# A nanobody at the loops and strands of a dirigent protein

An aspartate in a loop of the target, a dirigent protein from Oleeae, was touched by all three complementarity-determining regions (CDRs) of the starting nanobody. Nothing here was measured: the structures and all effects on binding were computed.

Target sequence: MHIFIQDEVGDANPTVWEVARSNITSTSPTSFGQVRVLDNLLTVGPDRNSQRVGRAQGLIAFADLQESTLTMNLNFVFTSGQYNGSTLCMLGRNPLGNQYRELAIVGGTGVF

Starting nanobody: QVQLQESGGGLVQAGGSLRLSCTASGRTSSIYVMGWFRQAPGKDREFVAAIKWSSGRTDNAGSVKGRFTISRDNAKNTVYLQMNSLKPEDTAVYYCAARFFFGSRREGDYQYWGQGTQVTVSS

A model of the two together, with the target as the first chain:
């Protein structure tokens, strides 16, 4: 299964919002302590106009003092297609400087 | 770490054009969005334009739509801002910025910043 989380480039109505920051976040080279919540479109292909299958919803936070690294908790909520009504839960560490990143699927509902 | 270096600023007459460049170096493989912000004297820094690195999809602030065009050259790790029909109100320091993951047009979502380049539009 391949799914794509679509991001907003600079939309006036953003789907990603900062909800908290530390007093050191502005001077931290790793943005340490910034927390964002997101509700982003899921599609079957990399093109934003490809078939919509659901939403990626949850939170991300910069949680590494040394490197730009996110802790991520996202639910993939399927609202159409063969997985409609099911969810996947992703929880993991995303070291943004690495070429390859793996994050765990730690659960699911419905057909998963 | 990513370093961003702007160039192309200067003095230009109203109605004229200018092209800004921003070259990224360091760990550039993780760049997700490149953007331009500007700050006029006594004002807050504001979003100008952004481009998604992989797809080339762009967004512009309403105040510059139709006059400014952001583009990229992935082989050179460079983003450009073509500024046409310049107005005195466009006078500002222009900053290049990089965002490494999902975010918005808000400056707090951009992790790396250039030192800025001055654009001055005379009437």
């Amino acid at each position: 299964m391949h799914i794509f989380i679509q991001d907003e480039v600079g939309d006036a109505n953003p789907t990603v919002w900062e909800v908290a920051r530390s007093n050191i976040t502005s001077t931290s080279p790793t943005s340490f302590g910034q927390v964002r919540v997101l509700d982003n479109l899921l599609t079957v292909g990399p093109d934003r106009n490809s078939q919509r299958v659901g939403r990626a919803q949850g939170l991300i936070a910069f949680a590494d003092l040394q490197e730009s690294t996110l802790t991520m908790n996202l639910n993939f909520v399927f609202t159409s297609g063969q997985y409609n009504g099911s969810t996947l839960c992703m929880l993991g560490r995303n070291p943004l400087g690495n070429q390859y990143r793996e994050l765990a699927i730690v659960g699911g509902t419905g057909v998963f | 770490q990513v370093q961003l270096q702007e160039s192309g600023g200067g003095l230009v007459q109203a109605g004229g054009s200018l092209r800004l460049s921003c070259t990224a170096s360091g760990r550039t493989s993780s760049i997700y969005v490149m953007g331009w912000f500007r700050q006029a004297p006594g004002k807050d820094r504001e979003f100008v334009a952004a481009i998604k690195w992989s797809s080339g999809r762009t967004d512009n602030a309403g105040s510059v739509k139709g006059r400014f065009t952001i583009s990229r050259d992935n082989a050179k790790n460079t983003v450009y801002l073509q500024m046409n029909s310049l107005k005195p109100e466009d006078t500002a320091v222009y900053y290049c910025a990089a965002r490494f993951f999902f975010g918005s047009r808000r400056e707090g979502d951009y992790q790396y910043w250039g030192q800025g380049t001055q654009v001055t539009v005379s009437s």

Residues are numbered sequentially along each chain, without an antibody scheme. The aspartate, target D7, formed a salt bridge with binder R99. From there CDR3 spread over the target's strands, reaching V16, W17, R36 and a nonpolar patch around L70.

## Around the aspartate loop

The G103F variant was predicted to lose much of its affinity for the target. Binder G103, in CDR3, had made a backbone hydrogen bond to target D7, and with phenylalanine there the nanobody could not be placed reliably. Glycine allows close approach and unusual backbone angles, either of which a large ring may have prevented.

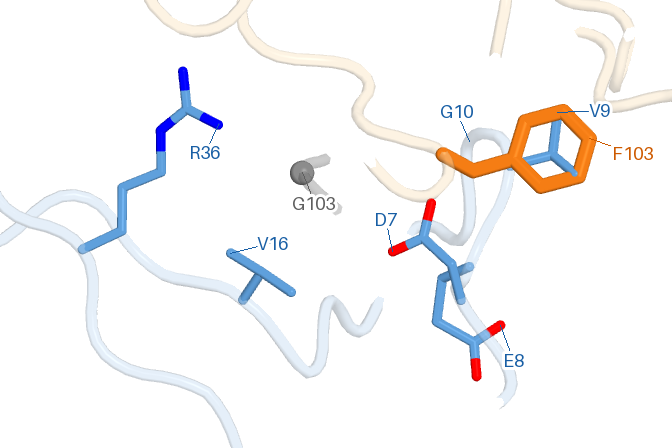
G103F near target D7, E8, V9 and R36, with the old side chain gray, the new one orange and target residues blue. Dashes in these pictures mark polar contacts in a single prediction; the text goes by what most predictions agree on, which may be fewer bonds.

As far as predicted binding went, R99E was strongly detrimental. This CDR3 arginine had paired with target D7 and donated hydrogen bonds to the backbone of E8 and V9. The variant had no dependable pose, plausibly because glutamate could not donate those bonds and brought negative charge to an acidic loop.

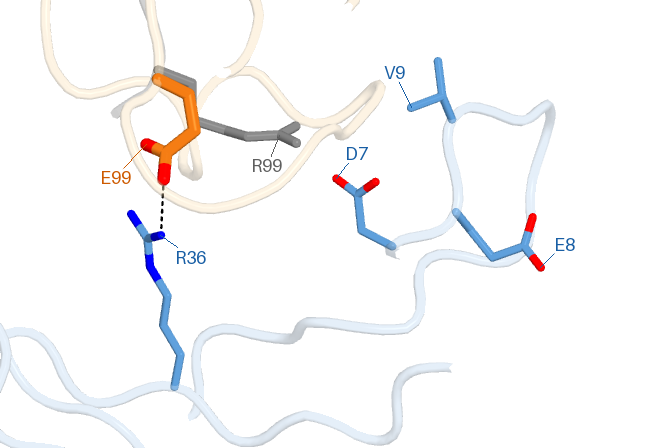
R99E beside target D7, E8, V9 and R36.

According to the structural model, Y32A left binding about the same. The CDR1 tyrosine had rested against target D7, which alanine only grazed. Binder F101 lost contact with target I60, L70 and M72, while binder F100 gained F62 and S68, perhaps in compensation. The mutation was not kept.

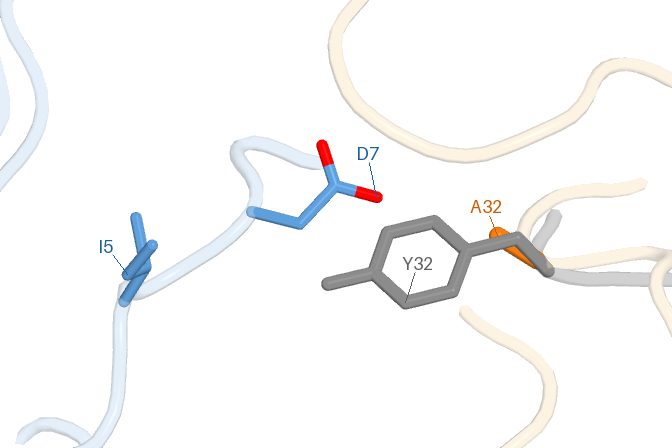
Y32A with target I5 and D7.

For the I51Q variant, the computed strength of binding persisted. Isoleucine and glutamine alike only brushed target V9 from this CDR2 position. Contacts lost elsewhere, including that of binder F102 with target L38, had no evident cost. The starting nanobody remained the best design so far.

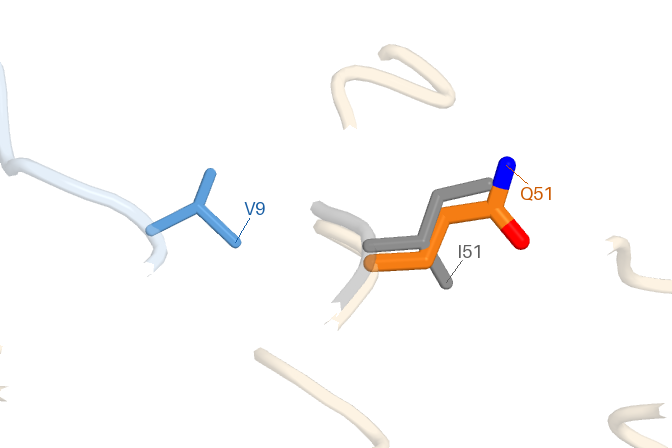
I51Q next to target V9.

## CDR3 along the strands

The D109M variant was predicted to gain affinity, and it became the best design so far. Binder D109 had formed a salt bridge with target R36 and a hydrogen bond with Q34, but lay near the like charge of E18. Methionine gave up both interactions, kept the backbone hydrogen bond to R36, and lay across V16, W17, E18 and R36. Broader packing and relief from repulsion probably outweighed the losses.

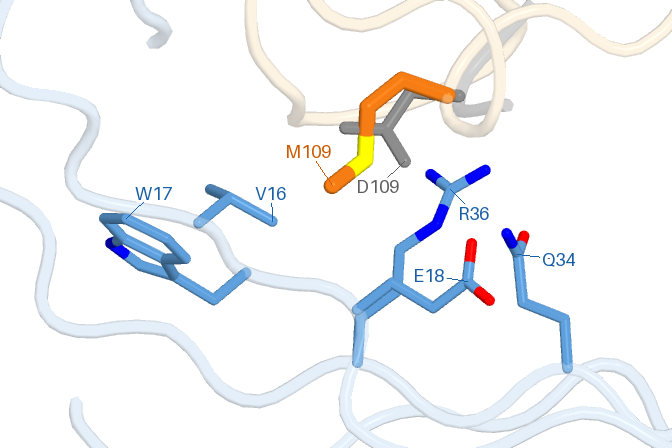
D109M among target V16, W17, E18, Q34 and R36.

For modelled binding, S104K was highly detrimental. The binder's small serine had sat against target P14, and no convincing complex emerged with lysine. A long, charged side chain may not have fitted this part of CDR3.

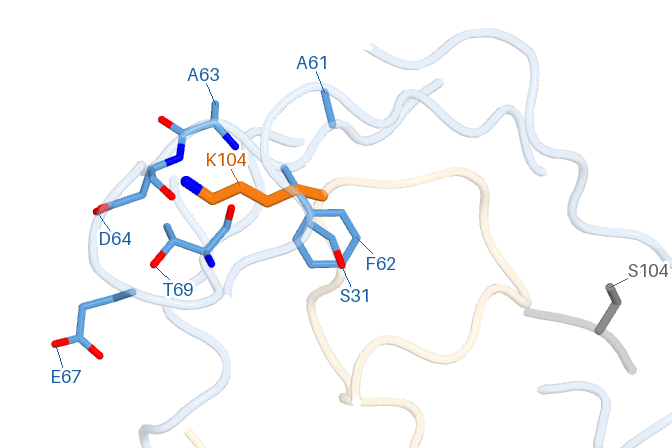
S104K overlaid on the earlier pose, with target S31, F62, D64 and E67.

In the model, M109F decreased binding. Phenylalanine covered the same target residues as methionine, V16, W17, E18 and R36, but the backbone hydrogen bond to R36 disappeared. The rigid ring may have displaced the binder's main chain where flexible methionine could adapt.

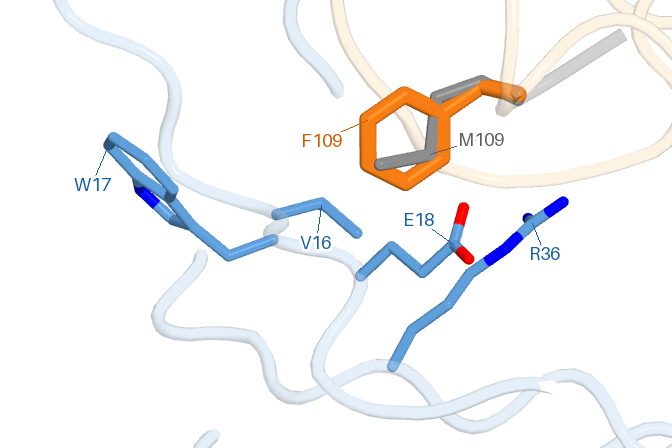
M109F against target V16, W17, E18 and R36.

With Y110K, the expected strength of binding shrank sharply. Binder Y110 had scarcely reached target V9, so its contacts did not explain why the variant lacked a reliable pose. The ring might have supported CDR3 from within the nanobody.

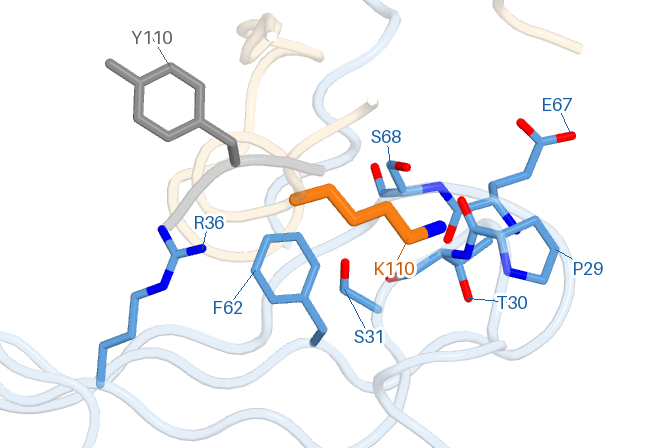
Y110K overlaid on the earlier pose, with target P29, S31, R36 and F62.

## The valine-glycine stretch and the edges of the site

The V33T variant was expected to lose a great deal of affinity. Binder V33, in CDR1, had made only glancing contact with target D7, yet replacing one methyl group with a hydroxyl left the complex ill-defined. The target contacts offered no explanation.

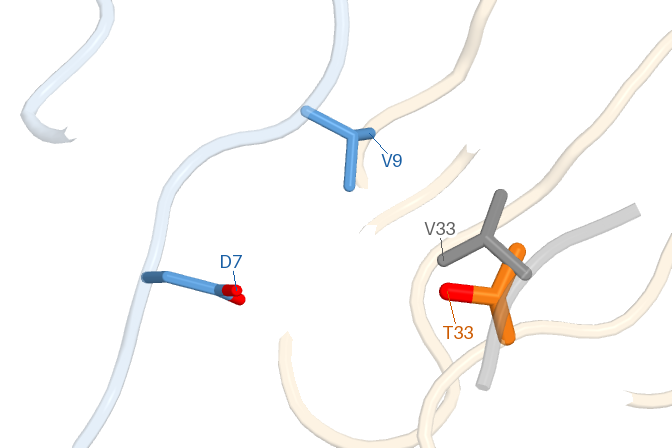
V33T near target D7 and V9.

As far as computed binding went, D59S was beneficial, and it joined D109M in the best design so far. This CDR2 serine kept the aspartate's packing against target V9 and G10 and added a hydrogen bond to the G10 backbone. Binder R57 and S104 also gained hydrogen bonds, to the backbone of target D7 and V16 respectively. A small, neutral hydrogen-bond donor probably suited a loop bearing D7, E8 and D11 better than another carboxylate did.

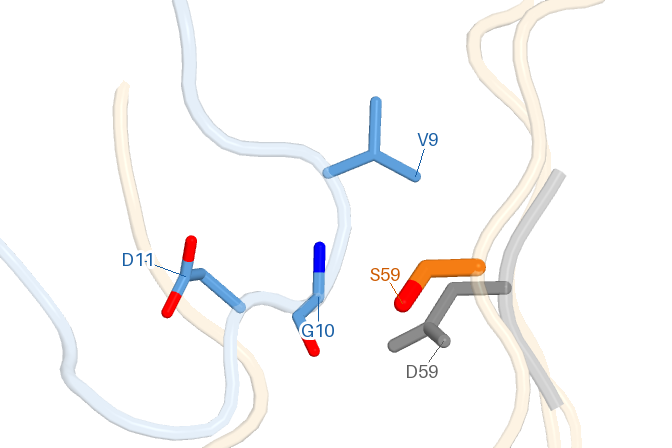
D59S beside target V9, G10 and D11.

According to the model, R105K greatly decreased binding. Binder R105, in CDR3, had lain along target G10, D11 and A12 and bonded to the G10 backbone. Lysine preserved the charge but gave no trustworthy pose, suggesting that the reach and shape of arginine's flat guanidinium group mattered.

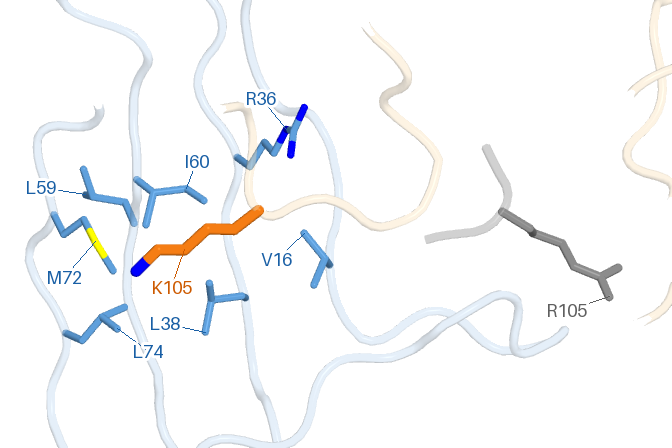
R105K overlaid on the earlier pose, with target V16, R36, L38 and I60.

For the Y112L variant, predicted binding held about steady. Binder Y112 had formed a hydrogen bond to the backbone of target P29, whereas leucine made no lasting contact. Among other shifts, binder K52 lost a salt bridge to target D7, while binder Y32 and Q111 gained packing on D7 and F62 respectively. The bond to P29 seemed dispensable, but the mutation was not carried forward.

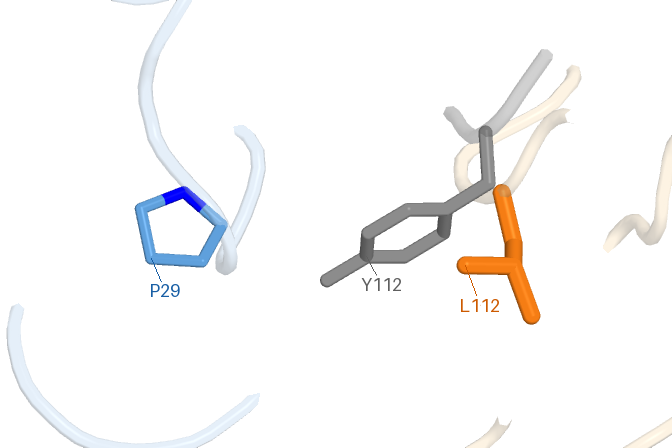
Y112L with target P29.

The A50L variant was predicted to lose affinity by a wide margin. Binder A50, in CDR2, had only skimmed target V9, and with leucine the nanobody's placement became uncertain. Light contact need not mean spare room, and the larger side chain may have crowded its neighbors.

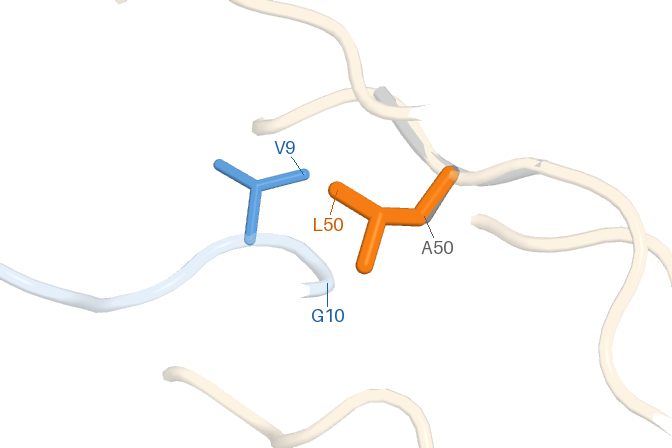
A50L overlaid on the earlier pose, with target V9 and G10.

## The strand face and the adjoining loops

For predicted binding, G108E was beneficial, and it was added to the best design so far. Binder E108 retained the backbone hydrogen bond to target Q34 and packed against E18, while binder R106 gained contact with target P14. The added packing apparently outweighed the cost of bringing two glutamates together.

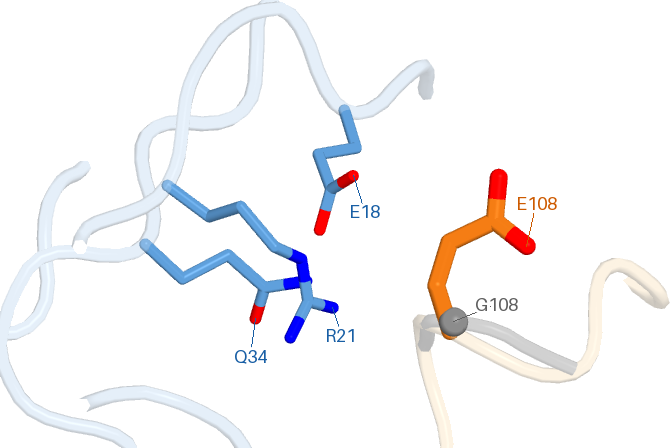
G108E near target E18, R21 and Q34.

According to the structural model, M109I decreased binding severely. Binder M109 had stretched across target V16, W17, E18 and R36, but isoleucine yielded no credible complex. Taken with the phenylalanine result, this suggested that nonpolar character was not enough and that the site preferred a flexible, unbranched chain.

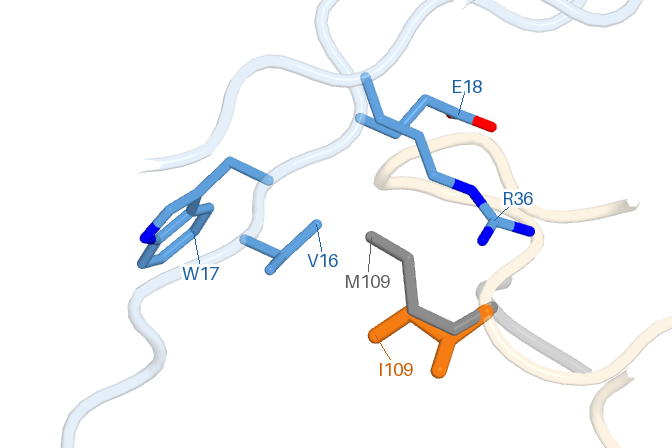
M109I overlaid on the earlier pose, with target V16, W17, E18 and R36.

For the V33K variant, the computed strength of binding fell steeply. Binder V33 had been marginally in touch with target D7 and V9. Lysine might in principle have paired with D7, but no reliable pose was found. Since threonine had also fared badly, the nanobody may have needed a nonpolar residue here to support its loops.

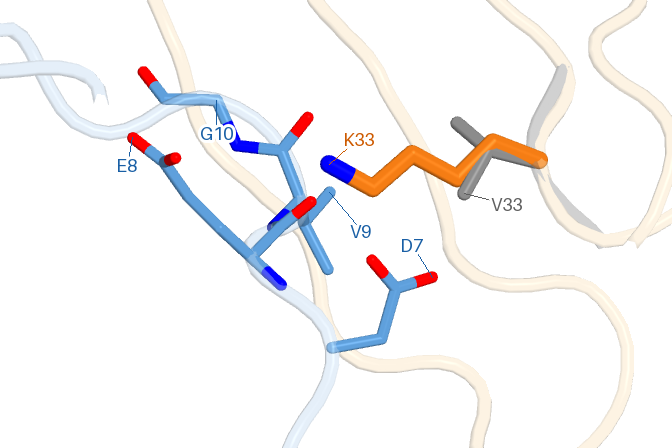
V33K overlaid on the earlier pose, with target D7, E8, V9 and G10.

The R105K variant, now made with E108 present, was again predicted to lose much of its affinity. Arginine had bonded to the backbone of target G10 and D11, whereas lysine held no consistent contact. The hydrogen bonds from binder S30 to target L96 and from binder S104 to target V16 also vanished. Charge alone again appeared insufficient.

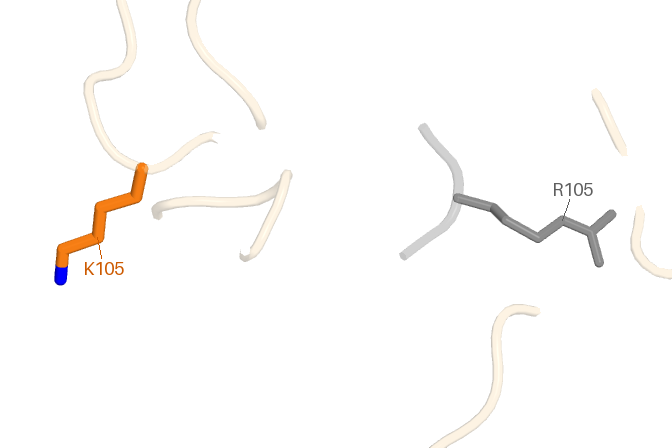
R105K with the earlier binder overlaid on the new pose and no target residue near enough to draw.

As far as modelled binding went, the reversion M109D was strongly detrimental. Aspartate recovered the salt bridge to target R36 but lost the packing on V16, W17 and E18, and binder G103, S104 and R105 each lost a hydrogen bond. The penalty exceeded the earlier benefit of D109M, possibly because binder E108 and D109 now both lay near target E18.

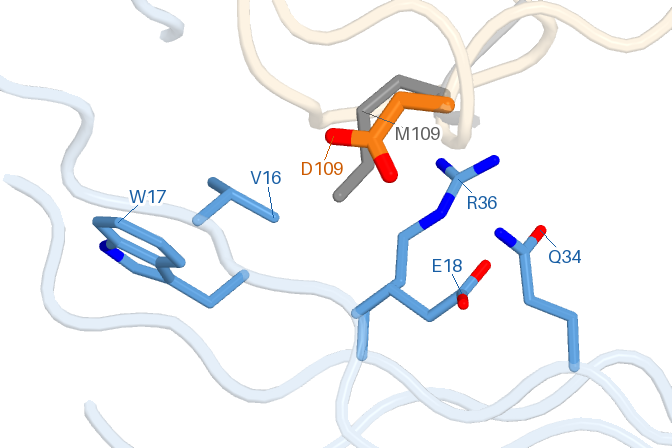
M109D among target V16, W17, E18, Q34 and R36.

In the model, Y32N greatly decreased binding. Binder Y32 had by then formed a hydrogen bond with target R101, and the asparagine variant could not be positioned with confidence. Its shorter side chain may have fallen short of R101. However, alanine had been tolerated in the starting design, so the cause could have been either the changed surroundings or asparagine itself.

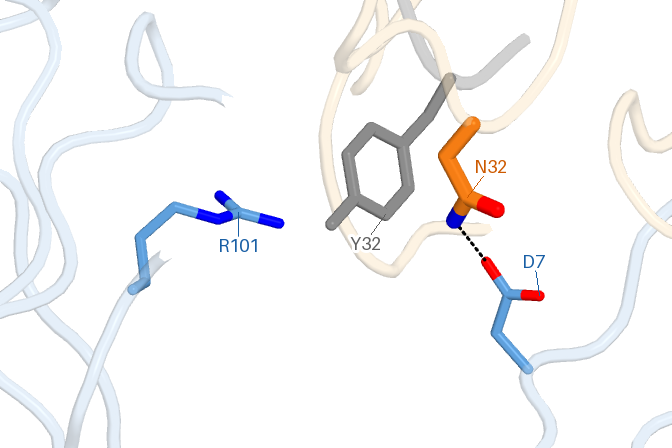
Y32N with target D7 and R101.

## The interface as a whole

The best design overall carried D59S+G108E+D109M. It was predicted to bind far better than the starting nanobody, and its interface was modelled with confidence.

Final nanobody: QVQLQESGGGLVQAGGSLRLSCTASGRTSSIYVMGWFRQAPGKDREFVAAIKWSSGRTSNAGSVKGRFTISRDNAKNTVYLQMNSLKPEDTAVYYCAARFFFGSRREEMYQYWGQGTQVTVSS

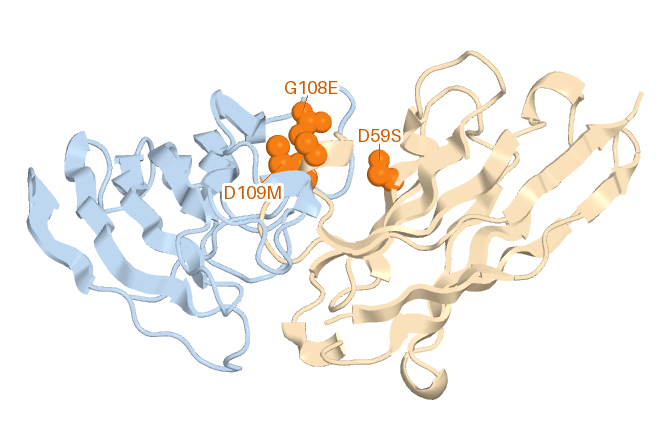
The final complex, with the target pale blue, the binder pale orange and the mutated side chains as orange spheres.

At the target's acidic loop, from D7 to A12, the predictions favored arginine at binder positions 99 and 105, glycine at 103 and a small, neutral hydrogen-bonding residue at 59. Along the strands they favored a small residue at 104, glutamate over glycine at 108, and flexible methionine at 109. Binder F100, F101 and F102 covered largely nonpolar surface, including target I5, L70 and L96, although no mutation tested them.

The predictions argued against acidic residues at binder positions 59, 99 and 109, a ring or branch at 109, lysine at 105, and added bulk at 50, 103 or 104. They also favored keeping V33 and Y110, despite their slight contact with the target, and avoiding asparagine at 32. Overall, they favored side chains that bonded to the loop's backbone and packed along the strands while leaving the main-chain hydrogen bonds of CDR3 intact.